Engineer: The target is a DUF4034 domain-containing protein: MGAHPNAGDTRAWRERLGWTFGLVSEDPLERAAALAQLVEVQRLTREALRKSNELWRLASSLGPEEHYKEPAFLQARQRYIEARSHSLPDGLWEWPWGGIAAWPGLPYALLYLEWEAKYPEDWTRYAKSWGTKKGLLRHLDKANHHHPSTETKLADLVVSAVERPYRCEDRWYARLARAIDNDDLRARLGHAAQSDNPWARYQASFVLWLLTTPDAPVSRHTWSMWLATRDTPKLGVRSAESTSG

The starting design is a nanobody, numbered sequentially along its chain: QVQLQESGGGLVQAGGSLRLSCAASGRTGIAAGAGWFRQAPGKEREFVAAVVFLTDTTYYADSVKGRFTISRDNAKNTVFLQMNSLKPEDTAVYYCAGASYYDEDTGYFFFNYWGKGTQVTVSS

A model of the two together, with the target as the first chain:
Amino acid sequence: MGAHPNAGDTRAWRERLGWTFGLVSEDPLERAAALAQLVEVQRLTREALRKSNELWRLASSLGPEEHYKEPAFLQARQRYIEARSHSLPDGLWEWPWGGIAAWPGLPYALLYLEWEAKYPEDWTRYAKSWGTKKGLLRHLDKANHHHPSTETKLADLVVSAVERPYRCEDRWYARLARAIDNDDLRARLGHAAQSDNPWARYQASFVLWLLTTPDAPVSRHTWSMWLATRDTPKLGVRSAESTSG
Amino acid sequence: QVQLQESGGGLVQAGGSLRLSCAASGRTGIAAGAGWFRQAPGKEREFVAAVVFLTDTTYYADSVKGRFTISRDNAKNTVFLQMNSLKPEDTAVYYCAGASYYDEDTGYFFFNYWGKGTQVTVSS
């Protein structure tokens, strides 16, 4: 098992963001309440940012290096930082120095990704950040170990991604599939590849091919080349395909 | 509160290399990013390098681009500065800094956690 966050950090994250689990609730009243909370914390964050920017402009009249020393500006900036820590995705910018495994924000990062998967219209309207999505998936891909409950959620997200039309940064789920590769994931992808779902047939098959072709880069170009090769009738004995460099 | 501890400084010949480390303890293990600054005697502190933790985006002062690399160790709560091709003008006290905030639109870091510094001396 990996490292664990300390109890104080875990409690602080739950106090700031525990309400965000309502965003993925099956109960539409709970979702509506969580969305209302999100709108309110976003409003407070914008207000705090506006005040911080006003004081920055005033402090900057003293010289380009003086705003870092002005107590009123520093206090306003700290209030802005505190406000955004209660919001998604902004709260996810409080990162561990070393890695994601001991990060007390990990449950909320997984929630942010699950929210896009379950209610993409809400996610897109209220809290879209392709940069945050990419950053989270990049770090999840780089981690050496995941808690089993985290691996289960990541596998669910990979399968969900191959069963839907492509969304921006979804290609990182193909990279993540390599990082969490196991027999159960491959079986789930195989089932998706054989389904009536046209997105799953192509996308799950591509991810399975990537798992068996570790040297292939995960890219739009690789997808296009794979798709072209898949559609070409094969005759004779040639079985190898070129690897990209 | 926030405690940052630098190590790895010392005396090195011009053209040599050093790797600085910055370990964070307490609440300092959670930040938006980290950076390195340096200050030679009688001069203003100057920016050297920074990294955004979420995106791994890096920034470097022009004077060190291509020679210095900022990096992280996921397992050790540690940020590094690999310094290659060192020159006498790189002589300074090097400070590790933690940023509680990073502005994605402007590239601005708010560095509010500071270490005590480690001396780097490059002799000709």

How does it sit?

Analyst: All structures and binding outcomes here are computed, not measured. The binder's CDR1, CDR2 and framework surround the target loop carrying Trp95 and Trp97. CDR2 also reaches target Trp93 and His139, while CDR3 lies along the helix bearing Arg77, Tyr80, Ile81 and Arg84.

Engineer: The first candidate has T28W, V52W and Y101E. The binder's Thr28 makes a backbone hydrogen bond to target Trp97, Val52 contacts Trp93, and Tyr101 rests on Arg77, Tyr80, Ile81 and Arg84. Is it better, worse or the same as the parent?

Analyst: Worse, by prediction. No reliable pose emerges. The tryptophans may crowd the interface, but no substitution is isolated.

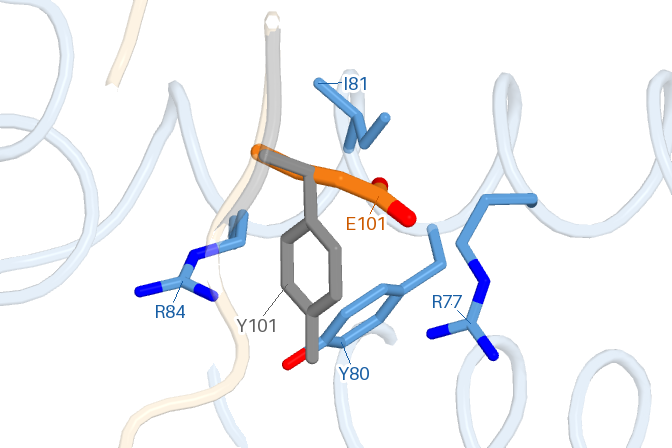
Y101E overlaid on the parent's pose near Arg77, Tyr80, Ile81 and Arg84, with the old side chain gray, the new orange and target residues blue. Dashes in these pictures mark polar contacts in a single prediction; a bond that most other predictions lack is treated as absent in the text.

Engineer: Binder Ala32 grazes target Trp93, while Leu54 nestles against Trp93, Trp95, Thr132 and Gly135. Do A32I and L54S, again with Y101E, compromise recognition?

Analyst: Yes, predicted recognition suffers, and the pose is uncertain. Serine may leave leucine's hydrophobic site underfilled, though the other substitutions could contribute.

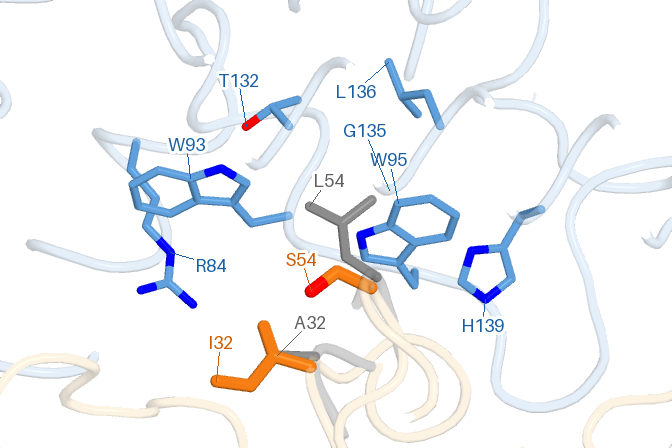
L54S and A32I near target Trp93, Trp95 and His139.

Engineer: Does A32V alone, at that light contact with target Trp93, strengthen or weaken the complex?

Analyst: Neither, as modelled, so the parent stays. Valine only brushes target Trp93 and Glu94, apparently adding little, and binder Tyr101 loses contact with Arg84.

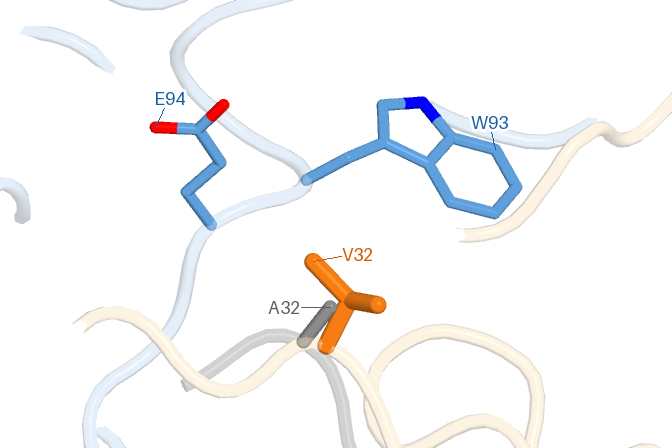
A32V beside target Trp93 and Glu94.

Engineer: Binder Ile30 leans on target Glu94 and Trp95. Is I30S likely to strengthen binding?

Analyst: Yes, the prediction improves, and this becomes the parent. Serine keeps those contacts and hydrogen-bonds to the Glu94 backbone. A small polar side chain probably suits this exposed stretch of backbone.

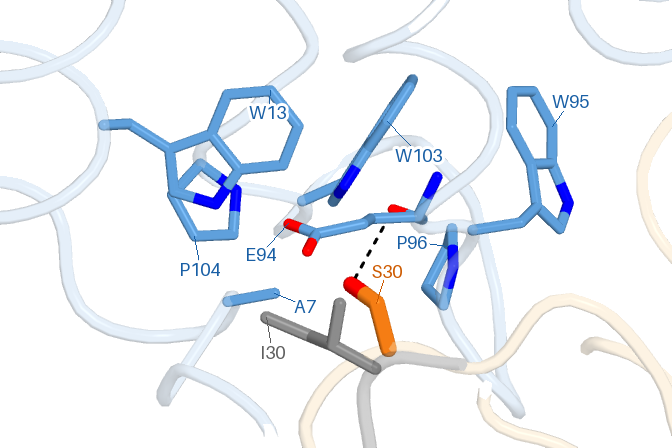
I30S near target Glu94, Trp95 and Trp103.

Engineer: Binder Leu54 now also touches target Leu136, and its backbone bonds to His139. Asn112 has no steady partner, and Tyr113 hydrogen-bonds to Trp97. Are L54I, N112D and Y113F likely to make the binder stickier?

Analyst: No, it is predicted to be less sticky. Isoleucine loses target Thr132 and the His139 bond. Phenylalanine still touches Trp97 but lacks a hydroxyl for bonding, and Asp112 finds no partner. Either lost bond could outweigh binder Ala31's new contact with Trp97.

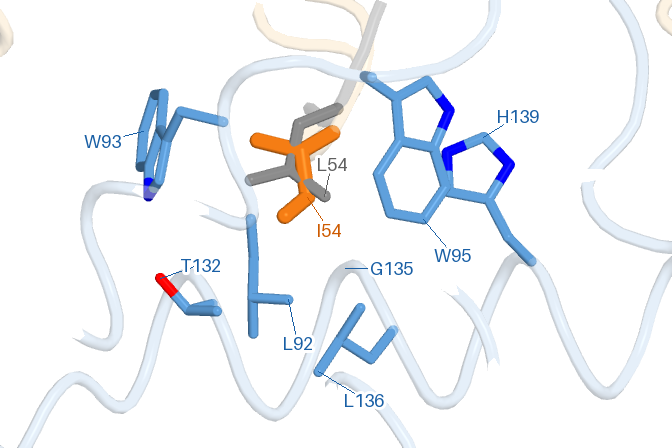
L54I among target Trp93, Trp95, Leu136 and His139.

Engineer: Binder Val52 sits against target Trp93. How does V52P compare with the parent?

Analyst: It is predicted to be far worse, with no dependable pose. Proline restricts the backbone and removes an amide hydrogen, which may distort CDR2.

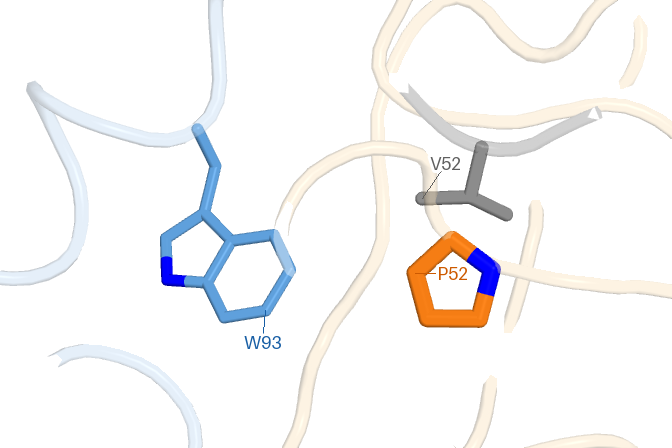
V52P beside target Trp93.

Engineer: Binder Phe53 contacts target Trp95 and Trp97, and its backbone bonds to His139. Does F53D compromise recognition?

Analyst: Yes, severely in the prediction, which settles on no clear pose. Burying a carboxylate against tryptophans is probably costly, and the aromatic packing is gone.

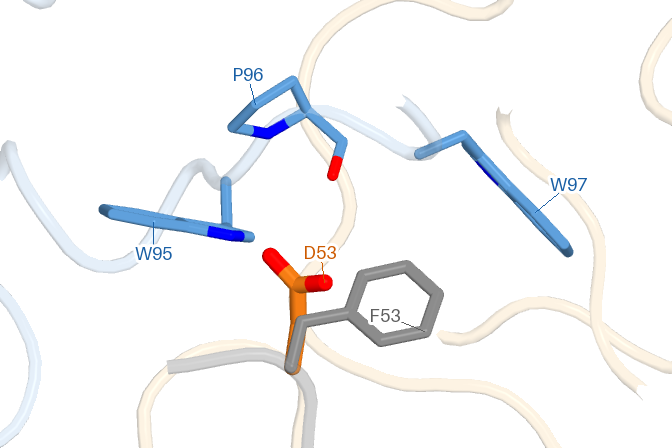
F53D overlaid on the parent's pose beside target Trp95, Pro96 and Trp97.

Engineer: Take F53L at the same site, with S100G and F110K. Binder Ser100 skims target Ile81, and Phe110 covers Leu74, Arg77 and Ile81. Do they strengthen or weaken the complex?

Analyst: They greatly weaken the modelled complex, leaving its pose unresolved. Two aromatic rings go at once, and lysine may be repelled by target Arg77, so the cause is ambiguous.

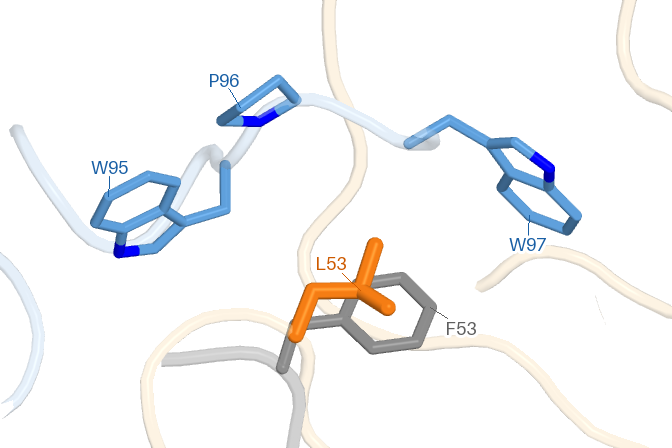
F53L near target Trp95, Pro96 and Trp97.

Engineer: Binder Gly29 lightly touches target Trp95, Pro96 and Trp97. Tyr108 grazes Trp56, His67, Tyr68 and Arg77, and Asn112 has no steady partner. Are G29Y, Y108R and N112S likely to strengthen binding?

Analyst: Yes, predicted binding improves, and all three carry forward. Arg108 settles against target Trp56, perhaps because arginine's flat, charged end suits an aromatic face. Tyr29 only brushes Pro96 and Trp97, and Ser112 stays free. None can be credited alone.

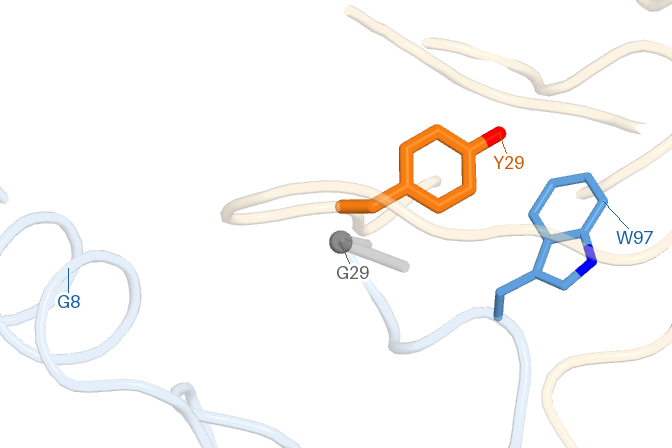
G29Y near target Gly8 and Trp97.

Engineer: Binder Phe53 now lies against target Trp95, Pro96 and Trp97, Gly98 grazes Trp97, and Ser112 is unengaged. Are F53L, G98Y and S112V likely to make it stickier?

Analyst: No, the expectation is far less sticky, with no convincing pose. Leucine again may fit the tryptophans poorly, though tyrosine could also crowd the space glycine leaves.

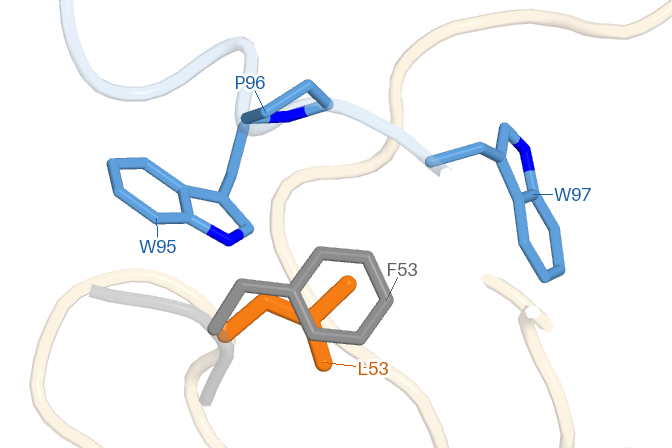
F53L beside target Trp95, Pro96 and Trp97.

Engineer: Binder Ser30 touches target Glu94 and Trp95, Leu54 fills its site by Trp93 and Leu136, and Tyr101 meets Arg77, Tyr80 and Ile81. Is a candidate with S30M, L54A and Y101E better, worse or the same?

Analyst: Far worse, as computed, and it cannot be placed reliably. Alanine probably leaves a gap at 54, but the substitutions are confounded.

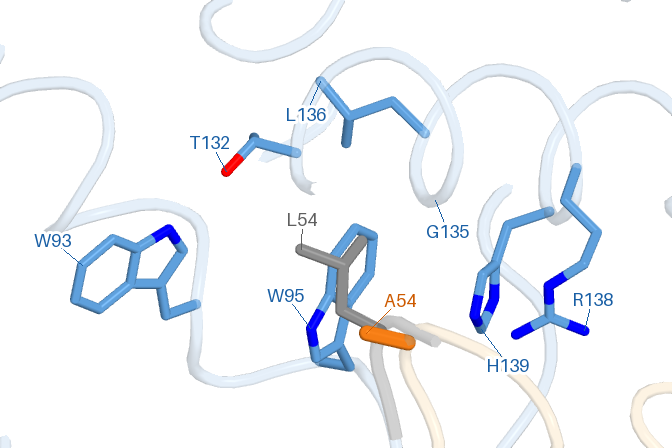
L54A near target Trp93, Trp95, Leu136 and His139.

Engineer: Binder Tyr29 skims target Pro96 and Trp97, Tyr101 lies on the Arg77 helix, and Glu104 contacts Trp93. Do Y29Q, Y101T and E104H compromise recognition?

Analyst: Yes, predicted recognition falls sharply. Gln29 just brushes target Trp95, Thr101 keeps only Ile81, and His104 scarcely reaches Trp93. Binder Phe110 gains Phe73, but Val52 loses Trp93. Thinner packing around Trp93 may contribute.

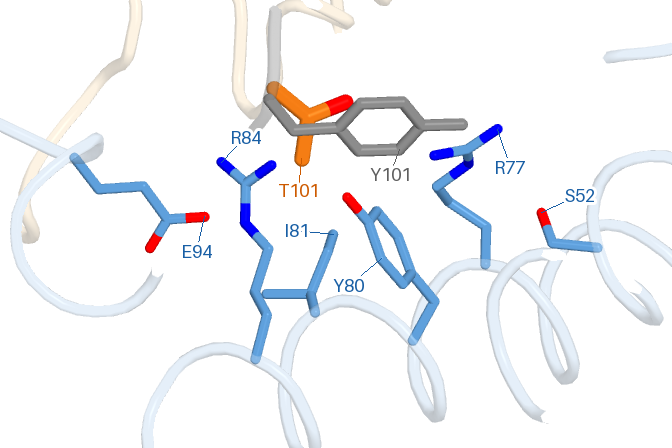
Y101T near target Arg77, Tyr80, Ile81 and Arg84.

Engineer: Binder Thr28 and Ser112 currently lack steady partners, and Tyr101 still rests on that helix. Do T28E, Y101D and S112T strengthen or weaken the complex?

Analyst: They weaken it in the prediction. Asp101 forms salt bridges with target Arg77 and Arg84 and touches Ile81, Glu28 grazes Asn6 through Gly8, and Thr112 stays free. Binder Phe110 gains Phe73, but Ser30 loses Trp95, Leu54 loses Gly135 and Thr55 loses Trp93. Exposed salt bridges may not repay that lost packing.

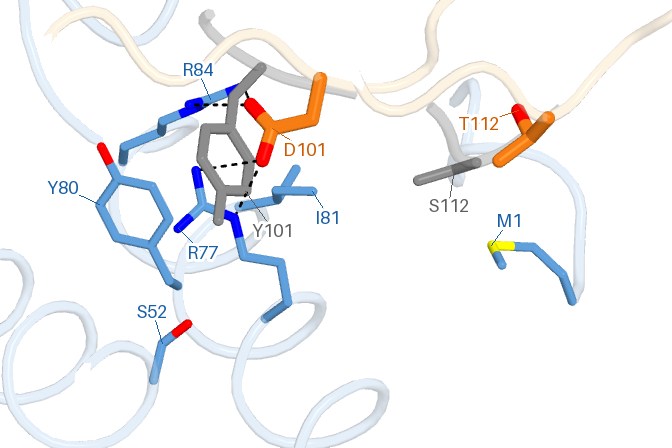
Y101D and S112T, with target Arg77, Tyr80, Ile81 and Arg84.

Engineer: What about Y101A at the same helix contact, with D103E and G107K? Neither binder Asp103 nor Gly107 holds the target steadily. Is stronger binding likely?

Analyst: Yes, it is predicted, making this the parent. Ala101 touches target Arg84, Glu103 hydrogen-bonds to Tyr80, and Lys107 stays free. Binder Phe110 gains Tyr80, the Tyr102 backbone bonds to Arg84, and Ser30 bonds to target Trp103. Alanine may let CDR3 reseat while the longer glutamate reaches further, though neither is isolated.

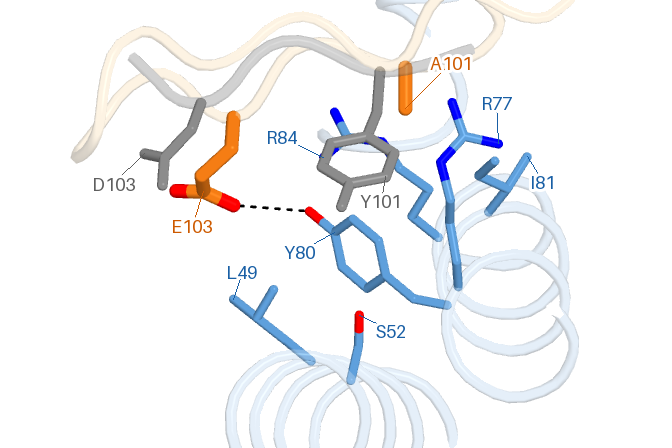
Y101A and D103E near target Arg77, Tyr80, Ile81 and Arg84.

Engineer: Binder Tyr29 and Ala31 now press on target Trp97 and pair with the backbones of Trp97 and Trp95, respectively. Ala32 skims Trp93 through Trp95. Are Y29K, A31L and A32S likely to make it stickier?

Analyst: No, predicted binding is far weaker, and the pose is unclear. Losing the ring at 29 or adding bulk at 31 could disrupt the backbone pairing.

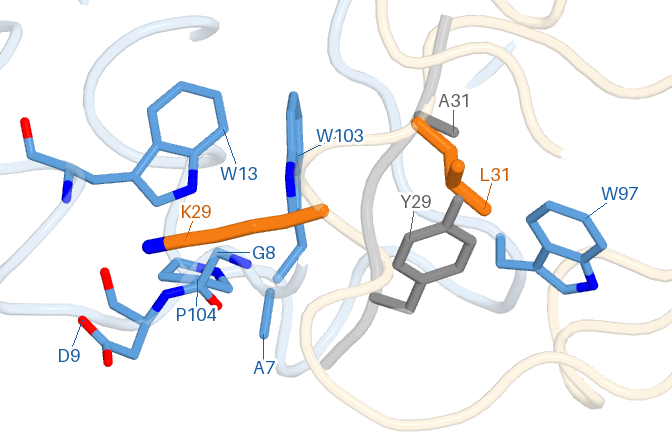
Y29K and A31L overlaid on the parent's pose near target Gly8, Trp97 and Trp103.

Engineer: Binder Ala32 edges that same loop, Phe53 contacts target Trp95 and Trp97, and the Phe111 backbone bonds to Arg77. How do A32L, F53Y and F111Y compare with the parent?

Analyst: Far worse, by prediction, with no trustworthy pose. An added hydroxyl or the larger leucine may not fit, but no contacts are available to tell.

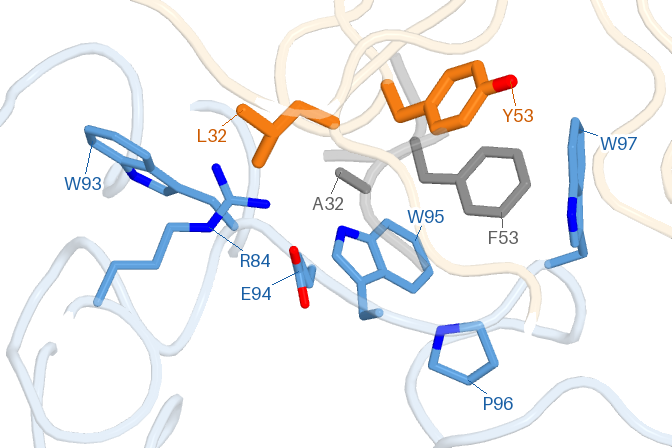
F53Y and A32L near target Trp93, Trp95 and Trp97.

Engineer: Binder Ser112 now brushes target Arg77 and Ile81, and Tyr113 brushes His4. Do S112G and Y113M, with F53V at the tryptophan site, compromise recognition?

Analyst: Yes, modelled recognition declines. Val53 keeps target Trp95, Trp97 and the His139 bond, but Gly112 and Met113 hold nothing steadily. Binder Ser30 loses Trp95, and Arg72 and Asn77 lose bonds to Pro96 and Trp97, respectively. Valine may support that loop less fully than phenylalanine.

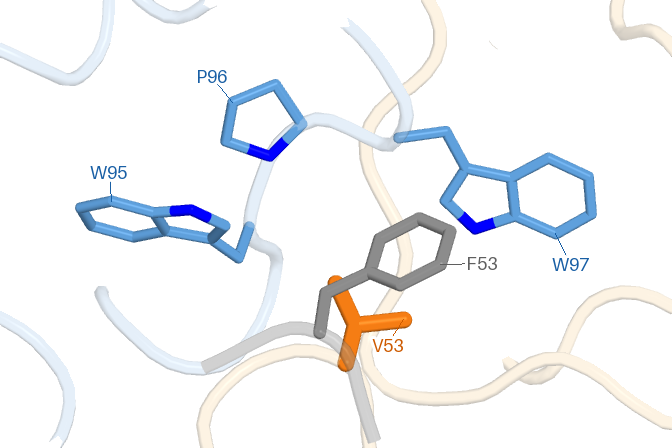
F53V beside target Trp95, Pro96 and Trp97.

Engineer: Which design is best overall?

Analyst: The one with G29Y, I30S, Y101A, D103E, G107K, Y108R and N112S. Its predicted binding is far better than the start's, with moderate confidence in the interface.

Its sequence is: QVQLQESGGGLVQAGGSLRLSCAASGRTYSAAGAGWFRQAPGKEREFVAAVVFLTDTTYYADSVKGRFTISRDNAKNTVFLQMNSLKPEDTAVYYCAGASAYEEDTKRFFFSYWGKGTQVTVSS

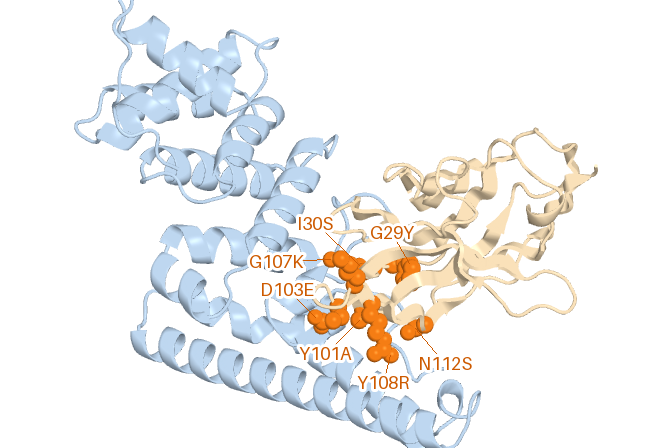
The whole final complex, with the target pale blue, the binder pale orange and side chains that differ from the start as orange spheres.

Engineer: What does this target want from a binder?

Analyst: The predictions favor enclosing target Trp97 with framework residues, Tyr29 and a small Ala31, while pairing with that loop's backbone. They favor small, polar Ser30, and Val52, Phe53 and Leu54 as hydrophobic partners for target Trp93, Trp95 and Trp97. Along the Arg77 helix, the favored combination is a small Ala101, a hydrogen-bonding Glu103 and an aromatic Phe110.

The clearest things to avoid are proline at binder position 52 and aspartate at 53. Other replacements at 53 or 54, and acids at 101, also fare poorly in the predictions, though always alongside other substitutions.